Nanobody substitutions against a HicA family toxin

The target is an addiction module toxin of the HicA family, from the Terrabacteria group.

Target sequence: MLLTVVIQLNQLLKLSKLLYESISGKQLCKIVEQKGWVVRRITGSHHIYENPESEQILSIPVHRNQDLKIGTLKALMKIAQLSEEDLL

Starting nanobody, numbered sequentially along the chain like the target: EVQLVESGGGLVQPGGSLRLSCTTSTSIGGFQELGWYRQAPGKQRELVASILSDGSITYADSMKGRFTISRDNARNTVFLEMNNLTTEDTAVYYCNALQEISPLSAKNYWGQGTQVTVSS

All structures and binding outcomes described here are computational predictions, and none has been measured.

Trial 1 is K107I, in the nanobody's CDR3, where Lys107 forms a salt bridge with the target's Glu55. By the model, the variant is about as likely to bind as the starting design, which remains the baseline. Ile107 only grazes Glu55. The salt bridge appears to add little, perhaps because water competes well for both charges.

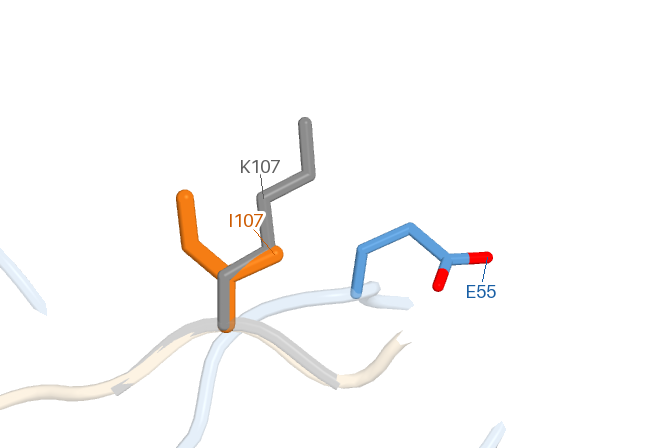
K107I beside the target's Glu55, with the old side chain in gray, the new one in orange and target residues in blue. These views use one predicted model apiece and draw its polar contacts as dashes; the text counts only contacts that most of the models share.

Trial 2 combines L104W/N108M, both in CDR3. Leu104 makes a backbone hydrogen bond with the target's Ser59 and packs against its Pro61, Thr72 and Leu76. Asn108 pairs its backbone with the target's Glu55 and lies against Ile57. The model finds this variant far less likely to bind, and it is set aside. No reliable pose emerges, so there are no new contacts to inspect. Tryptophan may be too large for the space leucine fills, though the methionine could also be responsible.

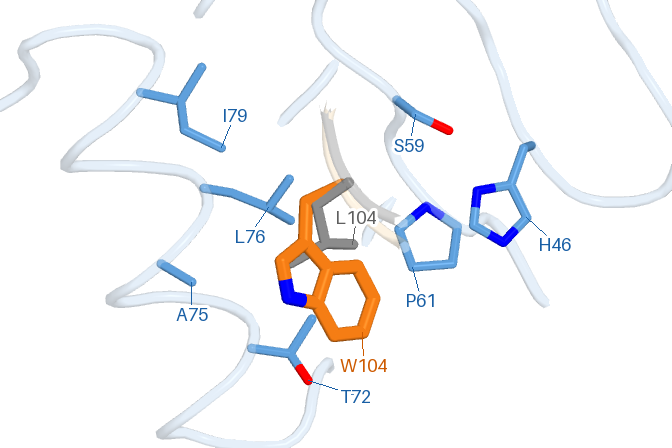
L104W among the target's Ser59, Pro61, Thr72, Leu76 and neighboring residues.

Trial 3, L104M/A106W, replaces the same leucine along with Ala106, which pairs its backbone with the target's Ile57 and also packs against it. Predicted binding becomes far less likely, and neither substitution is kept. The model cannot place the nanobody with confidence. A tryptophan at 106 could pry apart the closely paired backbones, while flexible methionine may fit less snugly than branched leucine at 104. The trial does not separate these effects.

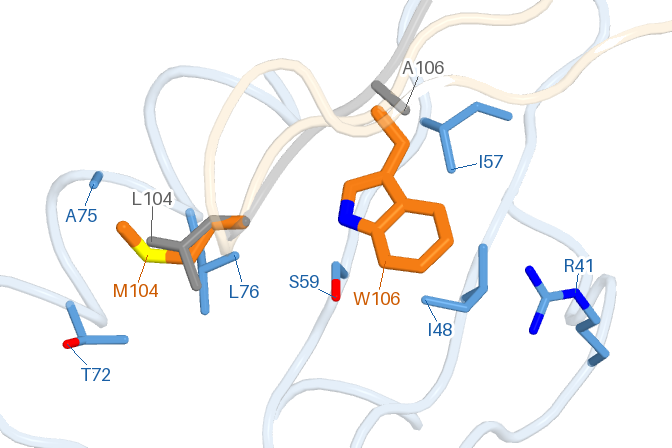
L104M/A106W with the target's Ile57, Ser59, Thr72, Leu76 and nearby residues.

Trial 4 is L52N/L98P. Leu52, in CDR2, rests on the target's Arg41, and Leu98, in CDR3, rests on its Ile57. The modelled likelihood of binding is essentially unchanged, so the baseline stays. Asn52 has no consistent contact with the target, while Pro98 still packs against Ile57. The proline ring seems to supply enough nonpolar surface to stand in for leucine, and the contact from position 52 looks dispensable.

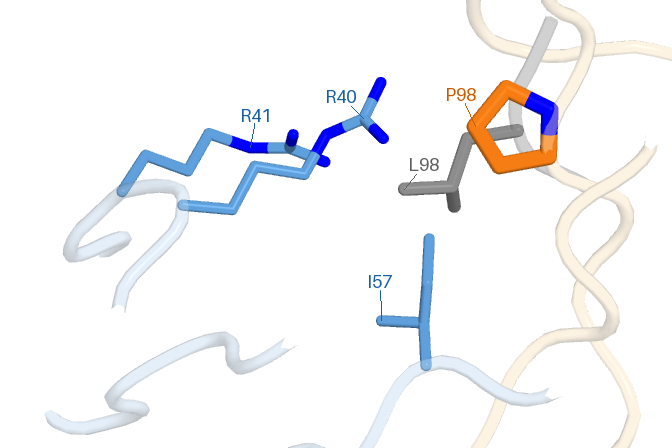
L98P near the target's Arg40, Arg41 and Ile57.

In trial 5, L98P/L104G changes the leucine lying against the target's Ile57 and the one nestled among its Pro61, Thr72 and Leu76. This variant is far less likely to bind, by the model, and is dropped. It yields no dependable pose. Since Pro98 is tolerated in trial 4, suspicion falls on Gly104, which has no side chain for the hydrophobic patch and would loosen the backbone that pairs with the target's Ser59.

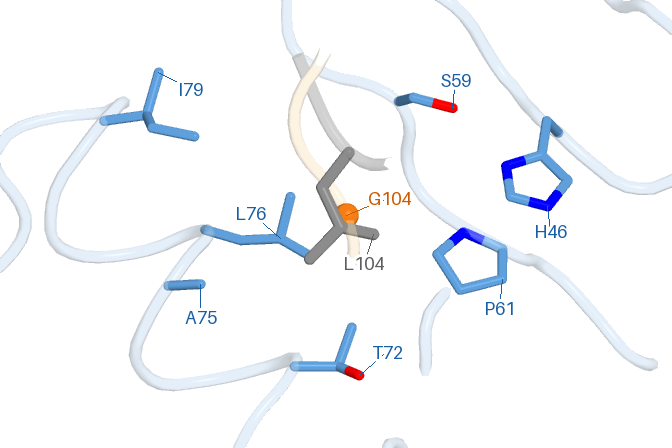
L104G with the target's Ser59, Pro61, Thr72, Leu76 and surrounding residues.

Trial 6 makes the single substitution Q32E in CDR1, where Gln32 has no consistent contact with the target. The model rates the variant more likely to bind, and it becomes the baseline. Glu32 forms a salt bridge with the target's Arg41. Glutamine and glutamate are nearly the same shape, so the gain probably comes from charge. The new carboxylate joins the nanobody's Glu33 in facing the positive patch made by the target's Arg40 and Arg41.

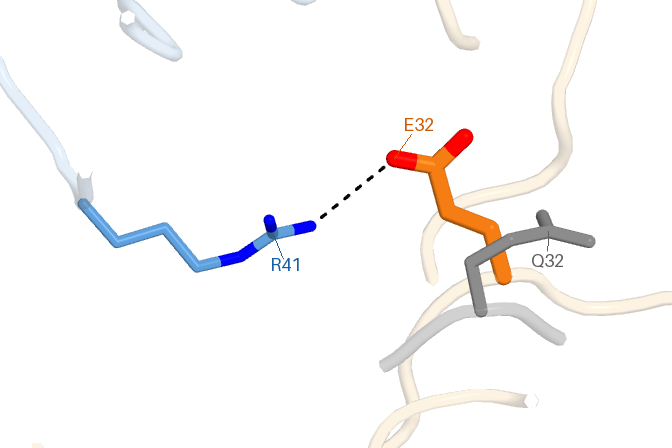
Q32E next to the target's Arg41.

Trial 7 is E100R/A106S, both in CDR3. Glu100 makes no lasting contact, and Ala106 has its backbone pairing and packing with the target's Ile57. Binding is more likely by the model, and both substitutions are carried forward. Arg100 just brushes the target's Ser59, Ser106 keeps the contacts alanine made, and the nanobody's Leu52, which had slipped from the target's Arg41, packs on it again. These small shifts do not clearly explain the gain, and neither substitution can be credited alone.

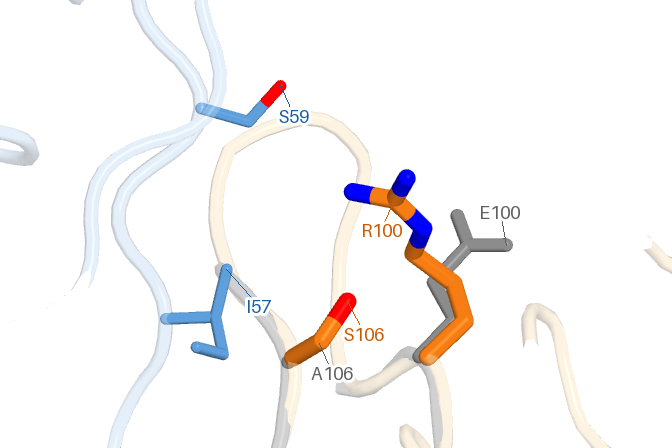
E100R/A106S beside the target's Ile57 and Ser59.

Trial 8, E32Q/S106A, restores two starting residues while keeping Arg100. In the baseline, Glu32 bridges to the target's Arg41 and Ser106 pairs with and packs against its Ile57. The model judges the result less likely to bind, so Glu32 and Ser106 stay. Gln32 hardly reaches Arg41, the nanobody's Leu52 loses its packing there, and Ala106 makes the same contacts as serine. Loss of the salt bridge is the likeliest cause, in line with trial 6, although the serine may also contribute.

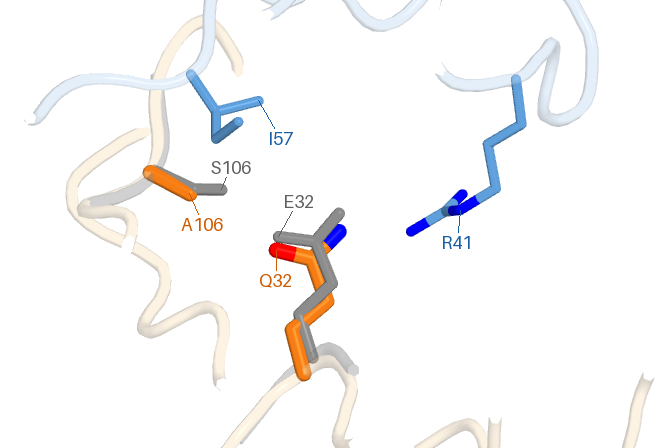
E32Q/S106A with the target's Arg41 and Ile57.

Trial 9 introduces S105P/N108T. Ser105 hydrogen bonds to the target's Gln56 and to the backbone of its Ile57, and packs against Ile79. Asn108 holds its backbone bond with the target's Glu55 and its contact with Ile57. By the model, the variant is much less likely to bind, and it is discarded. No trustworthy pose is found. This part of CDR3 runs alongside a target strand, and proline, with its constrained ring and missing amide hydrogen, could disrupt that pairing. An effect of the threonine cannot be excluded.

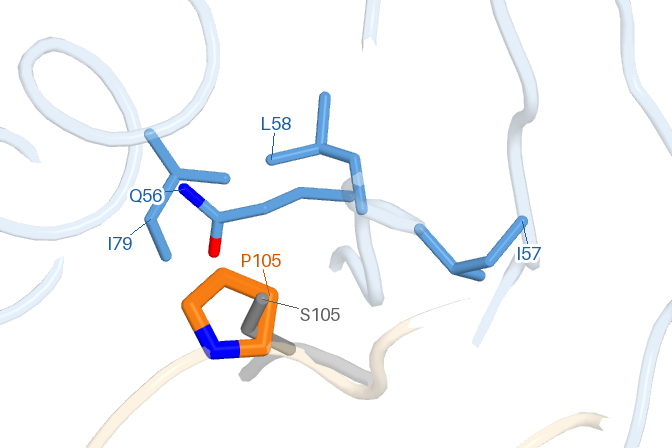
S105P laid onto the baseline's pose, with the target's Gln56, Ile57, Leu58 and Ile79.

Trial 10 is E32Y, replacing the glutamate that forms a salt bridge with the target's Arg41. The modelled chance of binding falls sharply, and Glu32 is retained. Tyr32 makes only glancing contact with Arg41. The nanobody's Leu52 also comes off that arginine, while its Ile101 picks up packing on the target's Gln56. Tyrosine can stack against arginine, but here it does not seem to replace the charge. The penalty is larger than in the glutamine variant of trial 8, so the ring's bulk may add to the cost.

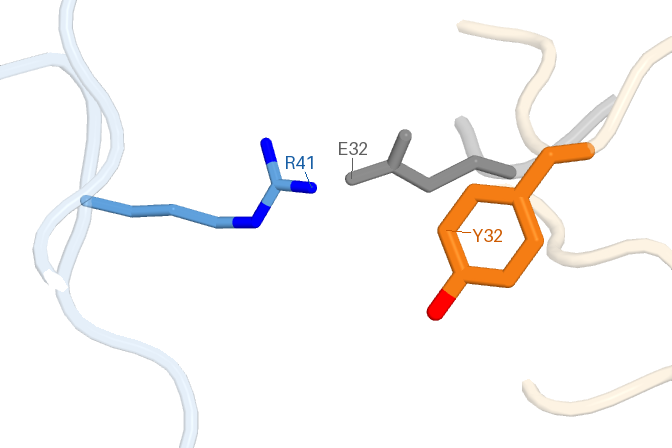
E32Y next to the target's Arg41.

Trial 11 pairs N96L/L98I in CDR3. Asn96 hydrogen bonds to the target's Arg40, and Leu98 now packs against both Arg40 and Ile57. The variant comes out far less likely to bind in the model and is not kept. Leu96 scarcely touches Arg40, Ile98 packs only on Ile57, and the nanobody's Asn108 shifts its packing from the target's Ile57 to Glu55. Taking a hydrogen bond partner from a partly enclosed arginine and offering a nonpolar group is a plausible cause, though the changed branching at 98 may share the blame.

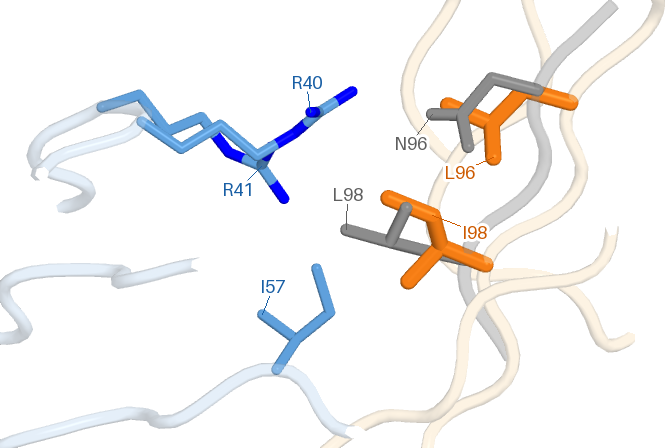
N96L/L98I with the target's Arg40, Arg41 and Ile57.

Trial 12 is S105R/N108S. Ser105 has its hydrogen bonds to the target's Gln56 and Ile57 backbone and its packing on Ile79, while Asn108 pairs with the target's Glu55 and leans on Ile57. The model makes this variant more likely to bind, and it becomes the baseline. Arg105 gives up the bond to the Ile57 backbone but still hydrogen bonds to Gln56, and it packs against both Gln56 and Ile79. Ser108 preserves asparagine's contacts, and the nanobody's Pro103 regains a backbone hydrogen bond to the target's Ser59. Arginine's long side chain may help by covering more surface, but the two substitutions are not tested apart.

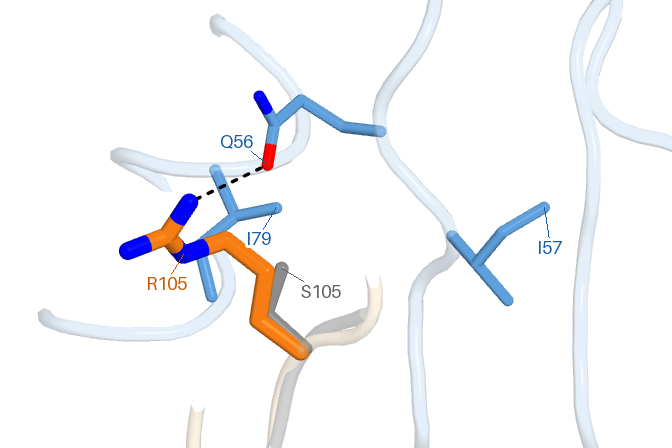
S105R with the target's Gln56, Ile57 and Ile79.

Trial 13 combines L34V/K107I. Leu34, in CDR1, has no regular contact with the target, and Lys107 bridges to the target's Glu55. By the model, binding is about as likely as before, and the baseline is unchanged. Val34 stays clear of the target, while Ile107 skims its Glu55, Gln56 and Ile57. The nanobody's Arg100 gains a hydrogen bond to the target's Ser59 as Pro103 loses one, and Arg105 stops packing on the target's Gln56. These exchanges seem either to cancel or to matter little.

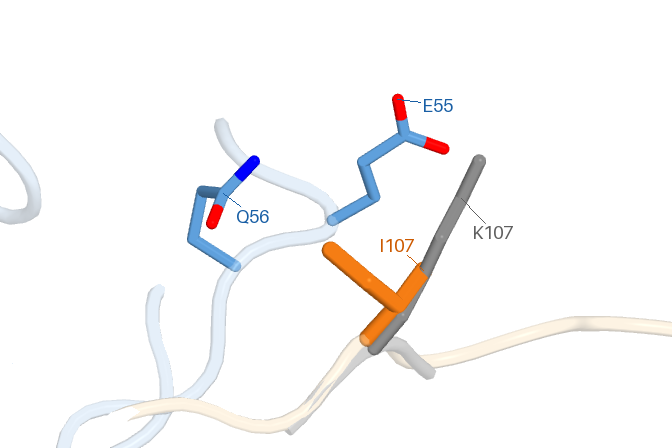
K107I near the target's Glu55 and Gln56.

Trial 14 is E33K/L52I. Glu33, in CDR1, forms salt bridges with the target's Arg40 and Arg41, and Leu52 packs against Arg41. The variant is far less likely to bind according to the model, and both substitutions are rejected. It has no convincing pose. Lysine would put a positive charge against the arginines, replacing attraction with repulsion. That looks a likelier cause than the mild change at 52, a position that accepts asparagine in trial 4.

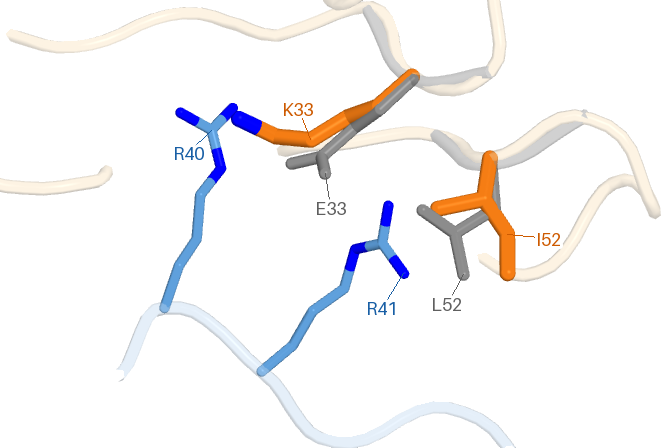
E33K/L52I laid onto the baseline's pose, with the target's Arg40 and Arg41.

Trial 15, E33D/R105S, shortens the acid that bridges the target's Arg40 and Arg41, and removes the arginine that contacts its Gln56 and Ile79. The model's likelihood of binding drops steeply, so the baseline holds. Asp33 still forms salt bridges with both arginines. Ser105 recovers its earlier contacts but does not pack on Gln56, and the nanobody's Pro103 loses its bond to the target's Ser59. The contacts do not account for so large a drop. Aspartate's shorter reach may strain the fit, on top of any benefit lost with Arg105.

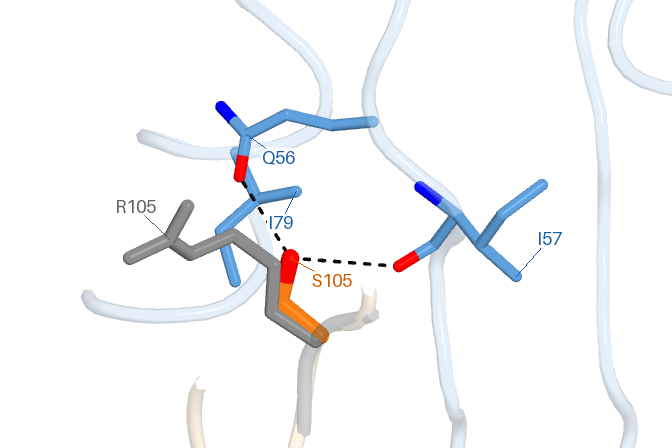
R105S with the target's Gln56, Ile57 and Ile79.

Trial 16 makes E33Q alone, at the glutamate paired with the target's Arg40 and Arg41. By the model, this variant is much less likely to bind, and Glu33 stays. The nanobody no longer settles into a reliable pose. Because glutamine keeps the side chain's length while removing its charge, this is the clearest sign that the predicted interface depends on a negative charge at 33.

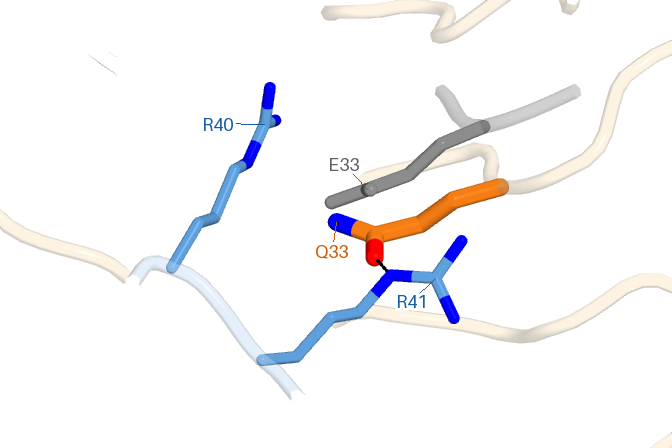
E33Q beside the target's Arg40 and Arg41.

Trial 17 applies K107I by itself to the current baseline, where Lys107 still bridges to the target's Glu55. The variant is neither more nor less likely to bind to any clear degree, by the model, and lysine is kept. Ile107 lightly touches the target's Glu55, Gln56 and Ile57, and the hydrogen bond to its Ser59 again passes from the nanobody's Pro103 to Arg100. As in trials 1 and 13, this salt bridge appears expendable.

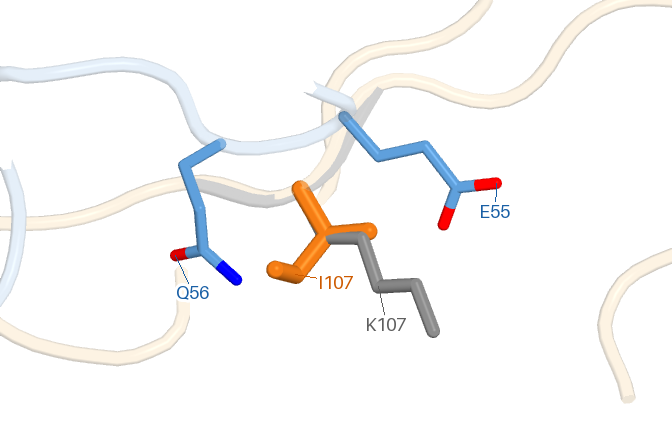
K107I alongside the target's Glu55 and Gln56.

The best design overall is the one from trial 12, carrying Q32E/E100R/S105R/A106S/N108S. The model finds it far more likely to bind than the starting nanobody and predicts its interface with confidence.

Final sequence: EVQLVESGGGLVQPGGSLRLSCTTSTSIGGFEELGWYRQAPGKQRELVASILSDGSITYADSMKGRFTISRDNARNTVFLEMNNLTTEDTAVYYCNALQRISPLRSKSYWGQGTQVTVSS

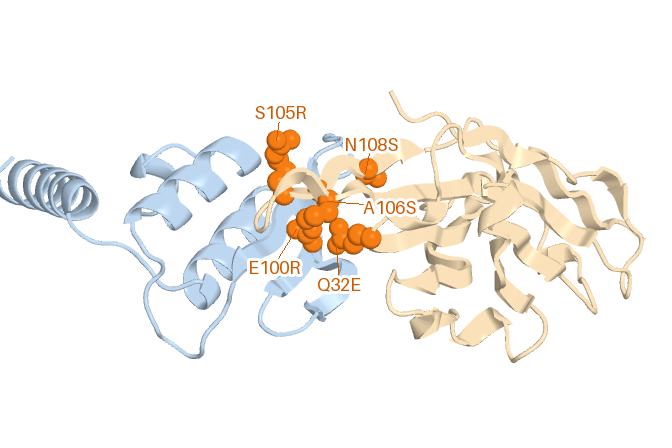
The whole final complex, with the target in pale blue, the nanobody in pale orange and the side chains that differ from the start as orange spheres.

The predictions favor a binder that meets the target's Arg40 and Arg41 with negative charge and hydrogen bond acceptors. Glutamate at nanobody position 33 has the strongest support, and a second glutamate at 32 improves predicted binding. Asn96 and the framework residue Tyr37 hydrogen bond to Arg40, while nonpolar Leu98 spans Arg40 and the target's Ile57. Neutral or positive residues at 33, tyrosine at 32 and leucine at 96 all occur in disfavored designs. Aspartate at 33 is doubtful even though it keeps the salt bridges.

They also favor a CDR3 that pairs its backbone with the target's Glu55, Ile57 and Ser59 through nanobody positions 108, 106 and 104. Leucine is the choice at 104, against the target's Pro61, Thr72 and Leu76, since every variant replacing it loses a reliable pose, though always alongside a second substitution. Small residues suit 106 and 108, and arginine at 105 fits along the target's Gln56 and Ile79. Tryptophan at 104 or 106, glycine at 104 and proline at 105 are best avoided. The nanobody's Arg100 arrives with a predicted gain but sits near the like-charged Arg41 of the target, so its own value is uncertain. Nanobody positions 34, 52 and 107 appear to allow the most freedom.